# Antibody Variants Against YbxF

The target is the RNA-binding protein YbxF from *Geobacillus stearothermophilus*.

Target sequence: MSYEKVLQAGKIVIGTKQTIRALKEGEATEVIVAEDADLPIIEKVTAAANEANVPVTKVDSMKKLGKACKIQVGAAAVAILR

Starting antibody Fv, with each chain numbered sequentially: VH: QVQLQESGPGLVKPSETLSLTCTVSGFSVSNNYWHWVRQAPGKGLEWLGVIFSEGTTNYNTPFTSRLTISVDTSKNQFSLKLSSVTAADTAVYYCARLDDYTFAHWGQGTLVTVSS VL: EIVLTQSPDFQSVTPKEKVTITCRASQSVRSYLHWYQQKPDQSPKLLIKHASTLLSGIPSRFSGSGSGTDFTLTINSLEAEDAATYYCQQRLKLPLTFGQGTKLEIK

Structure prediction before any mutation:
């Protein structure tokens, strides 16, 4: 699956802390994580998603994920919200 | 106590698929990150790939077309399949749980020889 | 991919002497660098995690230091049982990578 999920999403939060918060608060329906992010970040996000029973989609590039979110920096994680 | 044990055929013919299983005790296979590492005779350690707790995988670049890592929750096992093997795939294969909060847990290793 | 280069590849060492093994990373791994000991026909054994944290049960003669790109494993008074191959390993970025190994032998 591609970056299209982010491009087509109505509501998102961007960044590791915001993604984890959204998962813990039950707001996230899906999480996108970049495979070139630091492994500790990937582990933290995937653990939170697993606990919340929320699917994770992996993408290959933080730079491309940031671009899909329309920001000028890379993004390691993004949550799609209800 | 977490214990990991590799099992599978010790001899595989060239062009066939190498298939190994790691039996896990002490932890649930579903809630952890499981790795495969190999070591050719007399050589160093080579990371092959990981399966994450939510079921996605990441494979080392040379193996992306040939490697499959999967989990069998009913048997508390995870597995490795490496297709189209050659003599270069002869190695001791280790299953491992590598994490940064606790001990690294390794299986004892199993030698797989690729030979006619 | 982060390449880890160990030095030396091989060292023959007199008991009771100090041994220093280095590991250089091709880019920063911060402190996500681990050291393993492997004896013949055995699985690798974790000695030091996160550059400098000695695991429980590992003799205090082992220590680790460094951050970023330059790391050192030190054995302060070599014992005969320390003859083994030592590997550094980074855990910051996938793919996980190991150094090529340093083999220590007793003179």
């Amino acid at each position: 699956m591609s970056y299209e999920k982010v491009l087509q999403a109505g509501k998102i939060v961007i960044g590791t802390k915001q993604t984890i918060r959204a998962l813990k608060e039950g707001e996230a329906t899906e999480v996108i994580v970049a495979e070139d992010a630091d492994l500790p970040i990937i582990e933290k996000v995937t653990a939170a998603a697993n606990e919340a029973n929320v699917p994770v989609t992996k993408v290959d590039s933080m730079k491309k994920l940031g671009k899909a979110c329309k920001i000028q920096v890379g993004a390691a994680a993004v949550a799609i919200l209800r | 106590q977490v214990q990991l044990q590799e099992s599978g055929p010790g001899l595989v013919k060239p062009s066939e698929t190498l298939s190994l299983t790691c039996t896990v005790s002490g932890f649930s296979v579903s809630n952890n990150y499981w790795h495969w590492v190999r070591q050719a005779p007399g050589k160093g350690l080579e990371w092959l790939g990981v399966i994450f707790s939510e079921g996605t995988t990441n494979y080392n670049t040379p193996f992306t077309s040939r490697l499959t890592i999967s989990v069998d929750t009913s048997k508390n096992q995870f597995s490795l399949k490496l297709s189209s093997v050659t003599a270069a795939d002869t190695a001791v294969y280790y299953c491992a749980r590598l994490d940064d909060y606790t001990f690294a847990h390794w299986g004892q290793g199993t030698l797989v020889t690729v030979s006619s | 991919e982060i390449v880890l280069t160990q030095s030396p590849d091989f060292q023959s060492v007199t008991p009771k002497e100090k041994v220093t093994i280095t590991c250089r990373a091709s880019q920063s791994v911060r402190s996500y660098l681990h050291w393993y000991q492997q004896k013949p026909d055995q699985s690798p054994k974790l000695l030091i995690k996160h550059a400098s944290t000695l695991l429980s049960g590992i003799p205090s003669r082992f220590s680790g230091s460094g951050s970023g790109t330059d790391f050192t494993l030190t054995i302060n008074s070599l014992e005969a049982e320390d003859a083994a191959t030592y590997y550094c390993q980074q855990r910051l970025k996938l793919p996980l990578t190991f150094g090529q190994g340093t083999k220590l032998e007793i003179k």

Every structure and effect on binding here is a computed prediction, presumably a reasonable guess, but never measured.

## 1. Light R91F + L92F

In CDR-L3, light R91 forms a salt bridge with target E43, while light L92 rests against target D38 and shares a backbone hydrogen bond with target L39. If both become phenylalanine, would you expect a stronger or weaker binder?

Weaker, by prediction. The antibody cannot be placed reliably, so the start remains the running best. Lost charge or added bulk could be responsible, and we cannot separate the mutations.

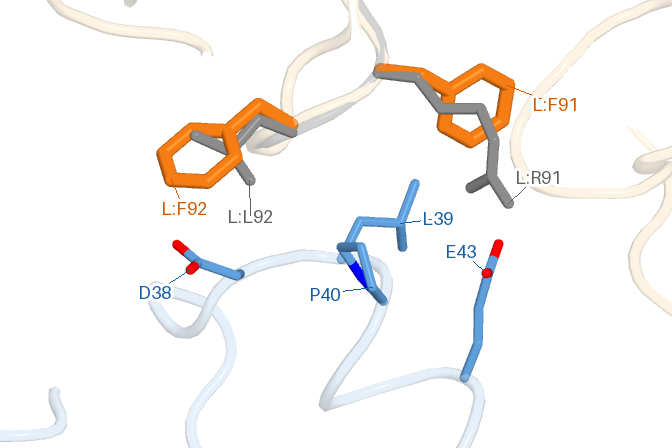
Light R91F + L92F laid onto the earlier pose, with old side chains gray, new ones orange, and target D38, L39, P40 and E43 blue. Only one of the repeated predictions is pictured each time, with dashes for its possible hydrogen bonds; the description keeps to bonds found in a majority of the models.

## 2. Heavy F52I

Heavy F52, in CDR-H2, lies against target L39, I42 and K58. Is isoleucine here predicted to strengthen or weaken binding?

To weaken it, and no dependable arrangement of the complex emerges. Isoleucine is also hydrophobic, so the ring's size or flat shape probably matters.

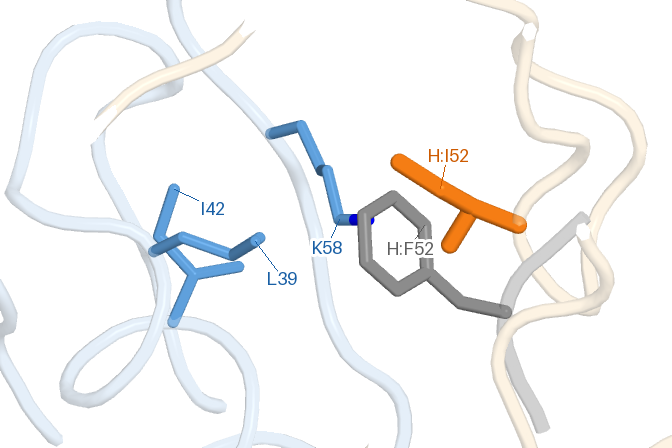
Heavy F52I with target L39, I42 and K58.

## 3. Heavy E54G + light R91T

Heavy E54, in CDR-H2, contacts target T46 and V56 and forms a salt bridge with target K58. Light R91 pairs with target E43. Any binding benefit from changing them to glycine and threonine?

Yes, a large predicted benefit, and this variant becomes the running best. Heavy G54 only grazes target N50, as light T91 does target L39. Elsewhere, heavy F52 gains contact with target T46, the heavy T57 backbone hydrogen-bonds to target K58, and heavy N58 bonds to target E35. Heavy Y33 loses its hydrogen bonds to target E43 and T46. Smaller residues may let the loops settle better, though neither mutation can claim the credit alone.

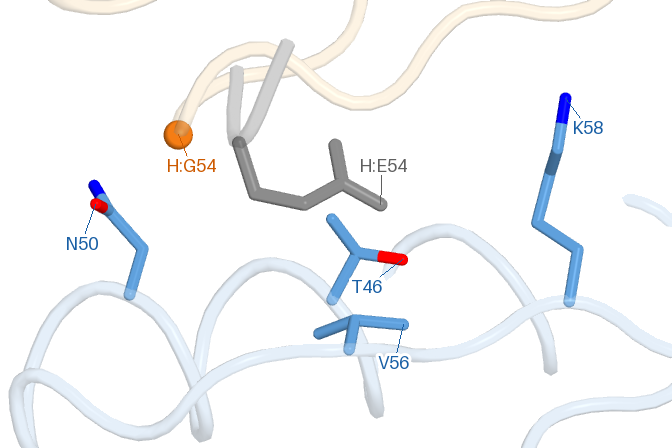
Heavy E54G with target T46, N50, V56 and K58.

## 4. Light L94K

Light L94, in CDR-L3, sits against target L39. Does lysine here do anything to binding at all?

Yes, it sharply weakens predicted binding and leaves the antibody's placement uncertain. A charged group is probably a poor neighbor for the target's leucine.

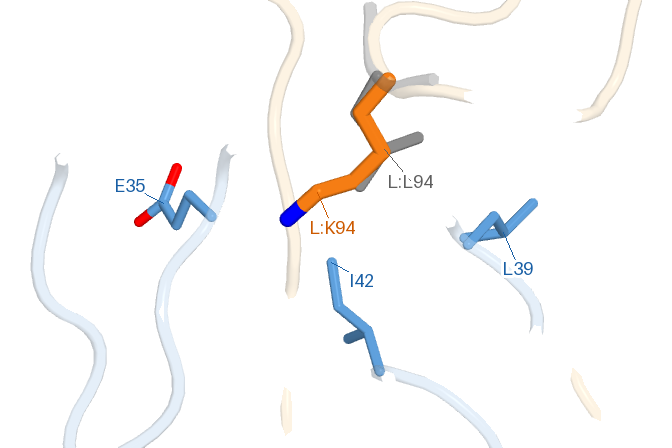
Light L94K with target E35, L39 and I42.

## 5. Light L94N

If that same leucine beside target L39 becomes an uncharged asparagine, would you call the result stronger or weaker?

Much weaker, the prediction says. Light N94 merely brushes target E35, L39 and I42. Heavy N31 gains a hydrogen bond to target N50, but heavy F52 loses its packing with target L39 and I42. Both replacements suggest that light L94 supports a hydrophobic cluster.

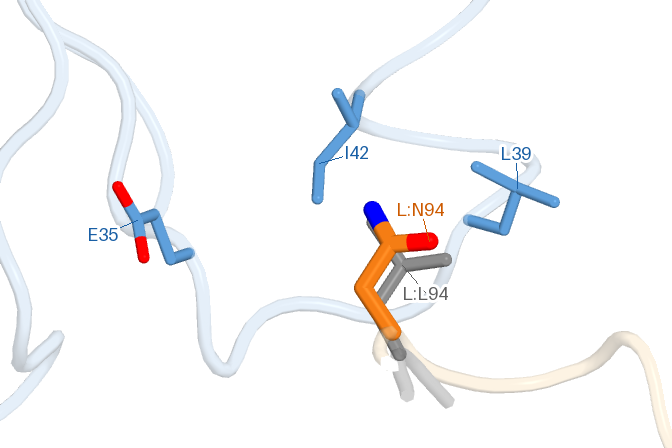
Light L94N with target E35, L39 and I42.

## 6. Light T91Y

Light T91 makes only glancing contact with target L39. Is a tyrosine predicted to strengthen or weaken binding?

To weaken it greatly, with no trustworthy placement of the antibody. The ring may be too large for this spot.

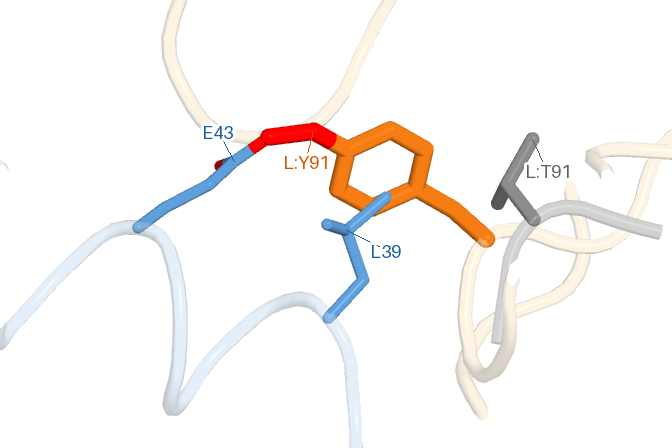
Light T91Y with target L39 and E43.

## 7. Heavy S53K

Heavy S53, in CDR-H2, lightly touches T46, A47 and N50 on the target's helix. Any benefit from lysine?

No predicted benefit and no harm, so the running best keeps serine. Heavy K53 just skims target T46 and N50, and its flexible chain may point into solvent.

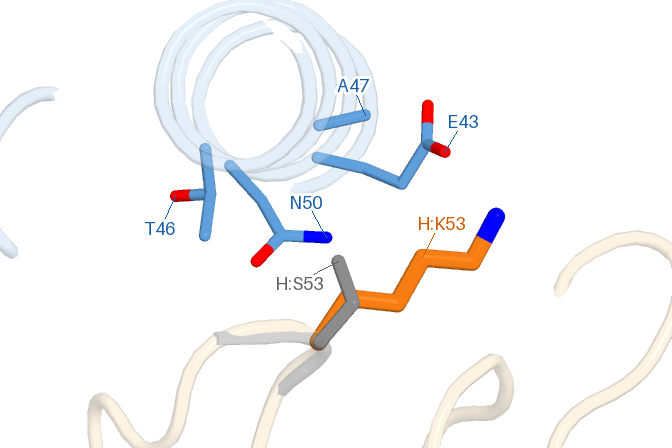
Heavy S53K with target E43, T46, A47 and N50.

## 8. Heavy F52I

In the current running best, heavy F52 lies against target L39, I42, E43 and T46. Does isoleucine do anything to binding in this setting?

Yes, predicted binding falls steeply. The antibody shifts, and heavy I52 hardly reaches target I42 and T46. A shorter, branched side chain apparently cannot cover the surface that the ring spans.

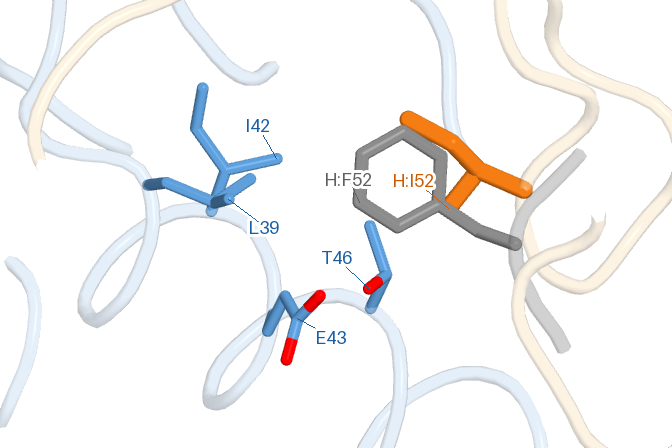
Heavy F52I with target L39, I42, E43 and T46.

## 9. Heavy T57L + light Y32W

Heavy T57, in CDR-H2, hydrogen-bonds through its backbone to target K58, and light Y32, in CDR-L1, rests on target P40. With leucine and tryptophan in their places, would you expect a stronger or weaker binder?

Much weaker, as modelled. Yet both contacts survive, and heavy S53 adds a hydrogen bond to target N50. The contacts do not explain the loss, and we cannot assign it to either mutation.

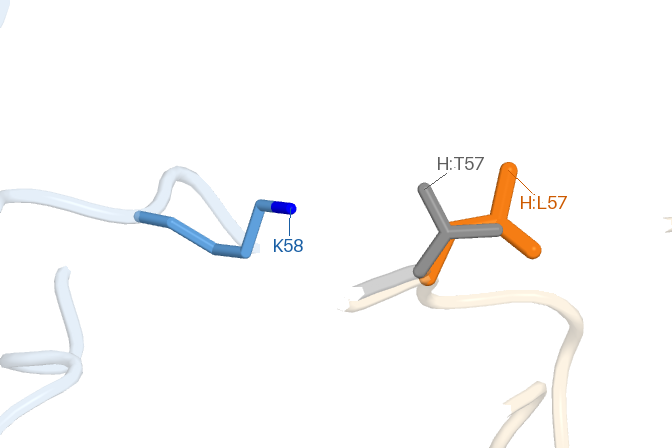
Heavy T57L with target K58.

## 10. Light T91F

Return to light T91, at the fringe of target L39. Is phenylalanine predicted to strengthen or weaken binding?

To weaken it greatly. Light F91 does press against target L39, but heavy F52 loses that contact, and light K93 loses its packing with target D38. Since tyrosine also fares badly, the likely trouble is a bulky ring displacing its neighbors.

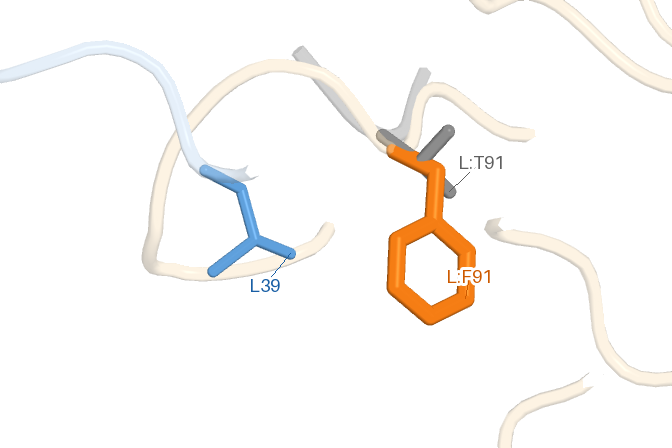
Light T91F with target L39.

## 11. Light Y32V

Light Y32 lies against target P40. Any binding benefit from valine?

None; it is a major predicted liability. Light V32 keeps no consistent contact with the target, and heavy Y101, in CDR-H3, loses its packing with target L39. Aromatic rings sit well on proline, and valine is probably too short to reach.

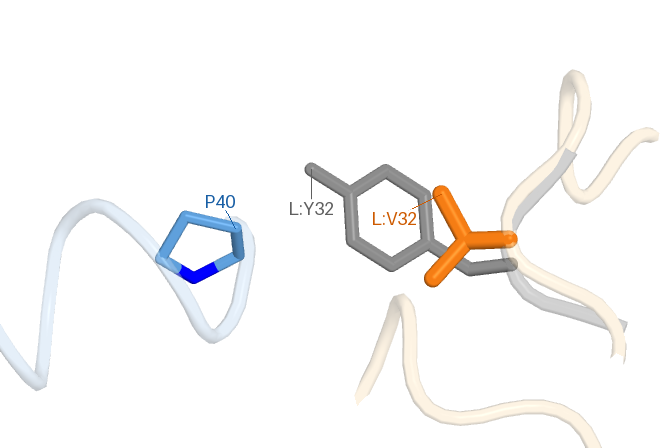
Light Y32V with target P40.

## 12. Light L92Y + K93R

Light L92 contacts target D38 and bonds to the target L39 backbone. Light K93 lies along target D38, forms a salt bridge with it, and hydrogen-bonds to the target D36 backbone. Do tyrosine and arginine here change binding at all?

Yes, they weaken it severely in the prediction, and the complex has no reliable geometry. Arginine preserves the charge, so shape may be the problem, at either position or both.

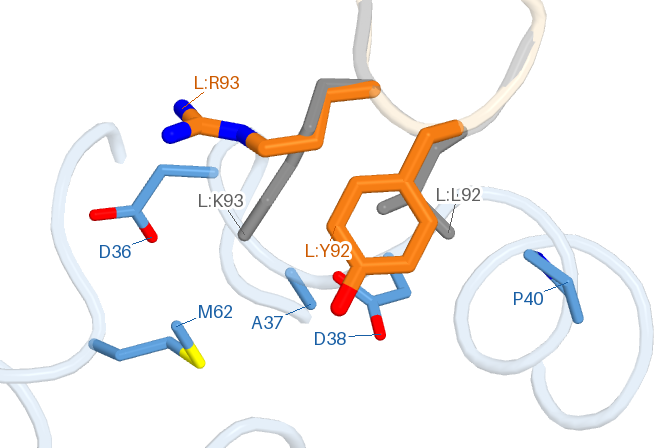
Light L92Y + K93R laid onto the earlier pose, with target D36, A37, D38, P40 and M62.

## 13. Heavy G54A

Heavy G54 only grazes target N50. If alanine adds a methyl group, would you call the result stronger or weaker?

Far weaker, by prediction. Heavy A54 brushes target T46, N50 and V56, and heavy Y33 regains its bond to the target E43 backbone. Heavy Y101 loses its packing with target L39 and its hydrogen bond to target E43. Glycine may permit a close approach or a backbone turn that alanine and the original glutamate resist.

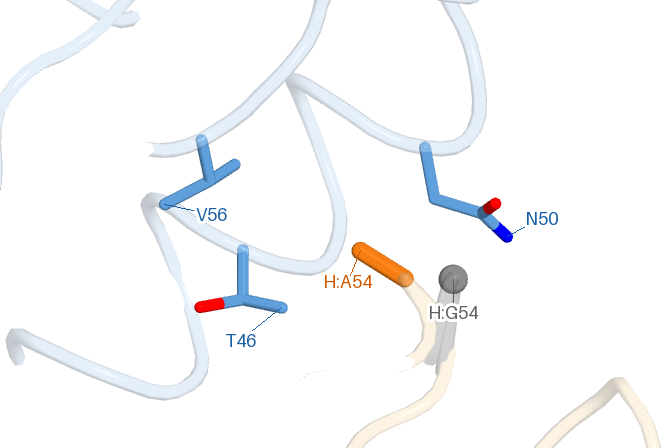
Heavy G54A with target T46, N50 and V56.

## 14. Light R30Y

Light R30, in CDR-L1, forms a salt bridge with target D38. Is tyrosine predicted to strengthen or weaken binding?

To weaken it by a wide margin. Light Y30 finds no lasting partner on the target, which suggests that this acidic loop favors a positive charge opposite it.

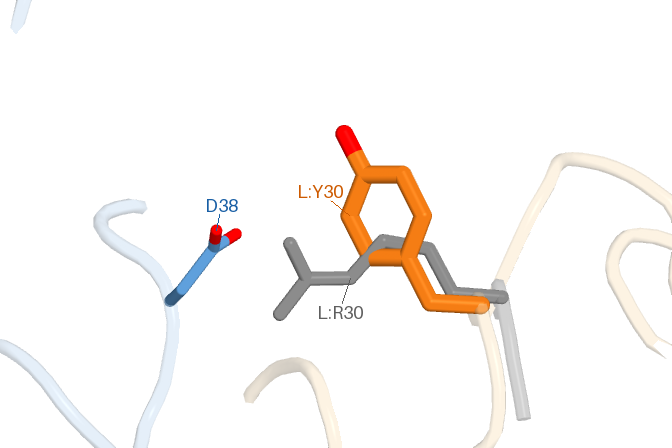
Light R30Y with target D38.

## 15. Heavy Y33D

Heavy Y33, in CDR-H1, leans on target E43. Any binding benefit from aspartate?

Yes, a predicted benefit, and the mutation joins the running best. Heavy D33 puts a negative charge near the equally negative target E43, and heavy F52 loses its packing with target T46. Both changes look unfavorable, so the contacts leave this gain unexplained.

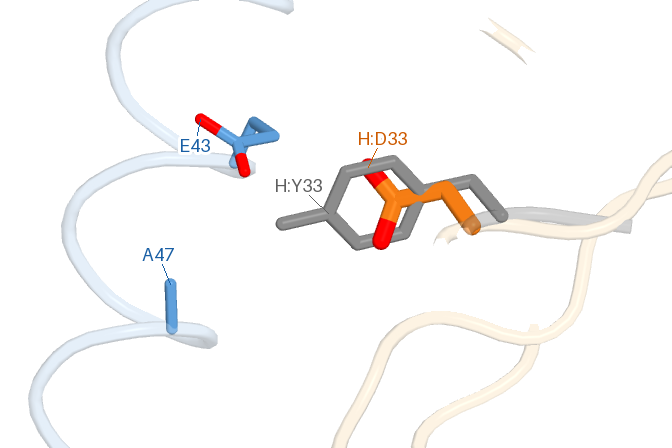
Heavy Y33D with target E43 and A47.

## 16. Heavy T56I

Heavy T56, in CDR-H2, makes faint contact with V56 and K58 on a target strand. Does isoleucine do anything to binding?

Yes, it strengthens predicted binding, and this variant becomes the running best. Heavy I56 nestles against target T46 and V56. Heavy F52 regains target T46, although heavy Y101 loses its packing with target L39. Isoleucine keeps threonine's branching while adding nonpolar surface, which probably fills this patch better.

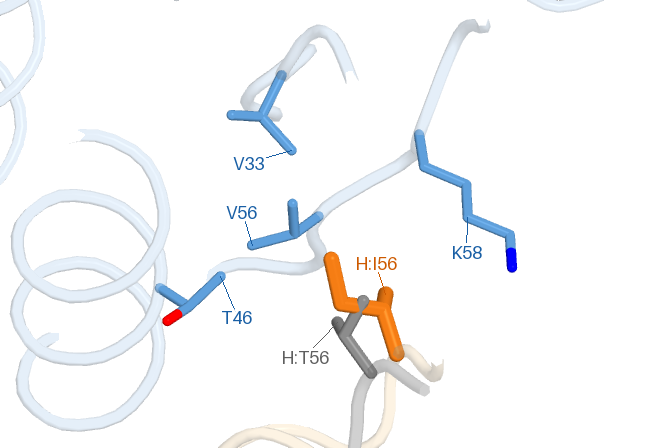
Heavy T56I with target V33, T46, V56 and K58.

## 17. Heavy F52R

Heavy F52 now covers target L39, I42 and T46. If it becomes arginine, would you expect a stronger or weaker binder?

Weaker, as computed. Heavy R52 keeps target T46 and forms a salt bridge with target E43, while heavy Y101 trades its hydrogen bond to that glutamate for contact with target L39. The new charge pair apparently cannot replace the ring's hydrophobic contacts.

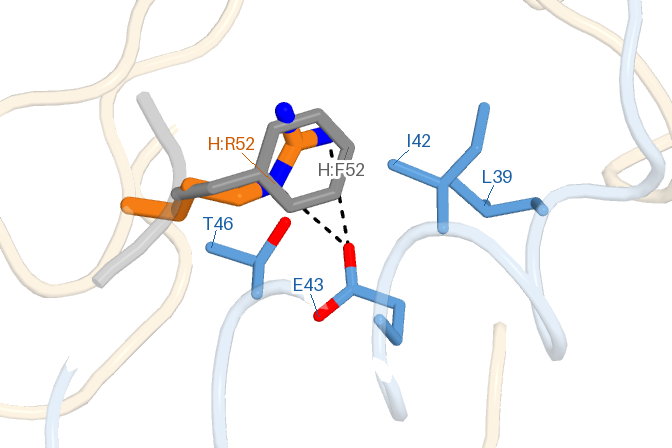
Heavy F52R with target L39, I42, E43 and T46.

## 18. Heavy S30R + F52Y

Heavy S30, in CDR-H1, hydrogen-bonds through its backbone to target N50, and heavy F52 sits on target L39, I42 and T46. Are arginine and tyrosine predicted to strengthen or weaken binding?

To weaken it greatly. Heavy Y52 keeps the ring's contacts, but heavy R30 only skims target N50, and light K93 loses its packing with target D38. The lost hydrogen bond or a hydroxyl in nonpolar surroundings could be costly; this variant cannot tell us which.

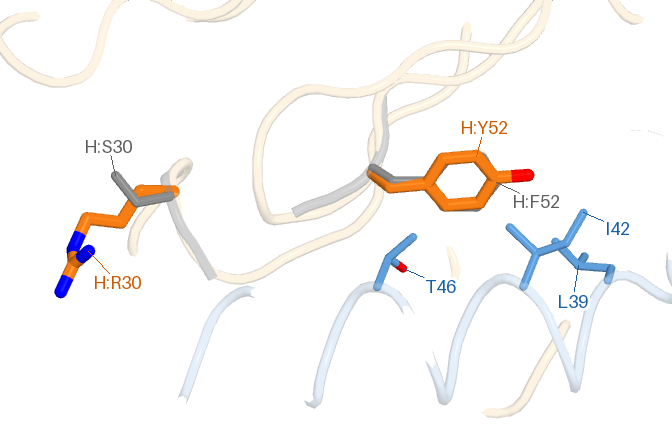
Heavy S30R + F52Y with target L39, I42 and T46.

## What does YbxF want from a binder?

The best design overall is variant 16, carrying heavy Y33D + E54G + T56I and light R91T. It is predicted to bind far better than the start, with a confidently modelled interface.

Its sequence: VH: QVQLQESGPGLVKPSETLSLTCTVSGFSVSNNDWHWVRQAPGKGLEWLGVIFSGGITNYNTPFTSRLTISVDTSKNQFSLKLSSVTAADTAVYYCARLDDYTFAHWGQGTLVTVSS VL: EIVLTQSPDFQSVTPKEKVTITCRASQSVRSYLHWYQQKPDQSPKLLIKHASTLLSGIPSRFSGSGSGTDFTLTINSLEAEDAATYYCQQTLKLPLTFGQGTKLEIK

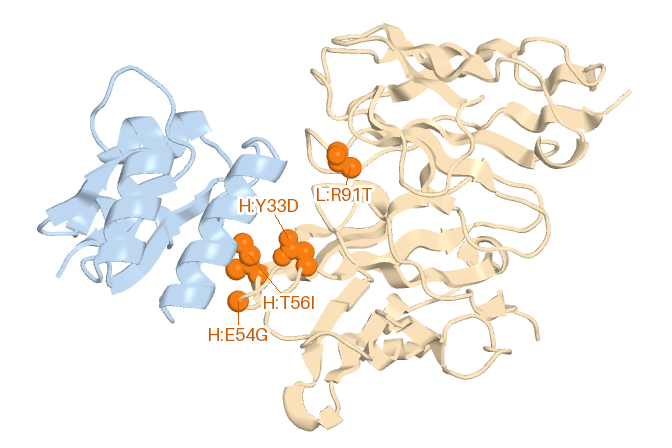
The whole final complex, with the target pale blue, the binder pale orange, and side chains that differ from the start as orange spheres.

The predictions favor a hydrophobic center: phenylalanine at heavy 52 over target L39, I42 and T46, leucine at light 94 nearby, and isoleucine at heavy 56 against target T46 and V56. Light Y32 and heavy Y101 set aromatic rings against target P40, and heavy Y101 also hydrogen-bonds to target E43.

At the edges, they favor positive charge facing target D38, supplied by light R30 and K93. The best design also keeps backbone hydrogen bonds from light L92, heavy T57 and heavy S30 to target L39, K58 and N50 respectively, along with bonds from heavy N31 to target N50 and heavy N58 to target E35. Small residues are preferred at heavy 54, where glycine does best, and at light 91, where threonine beats the rings tried. Aspartate is favored over tyrosine at heavy 33, for no evident reason.

The predictions argue against aromatic bulk at light 91, even a methyl at heavy 54, polar residues at light 94, losing the charge at light 30, and removing the ring at heavy 52 or light 32. They also give little reason to add a salt bridge or a packing contact if it disturbs the hydrophobic center.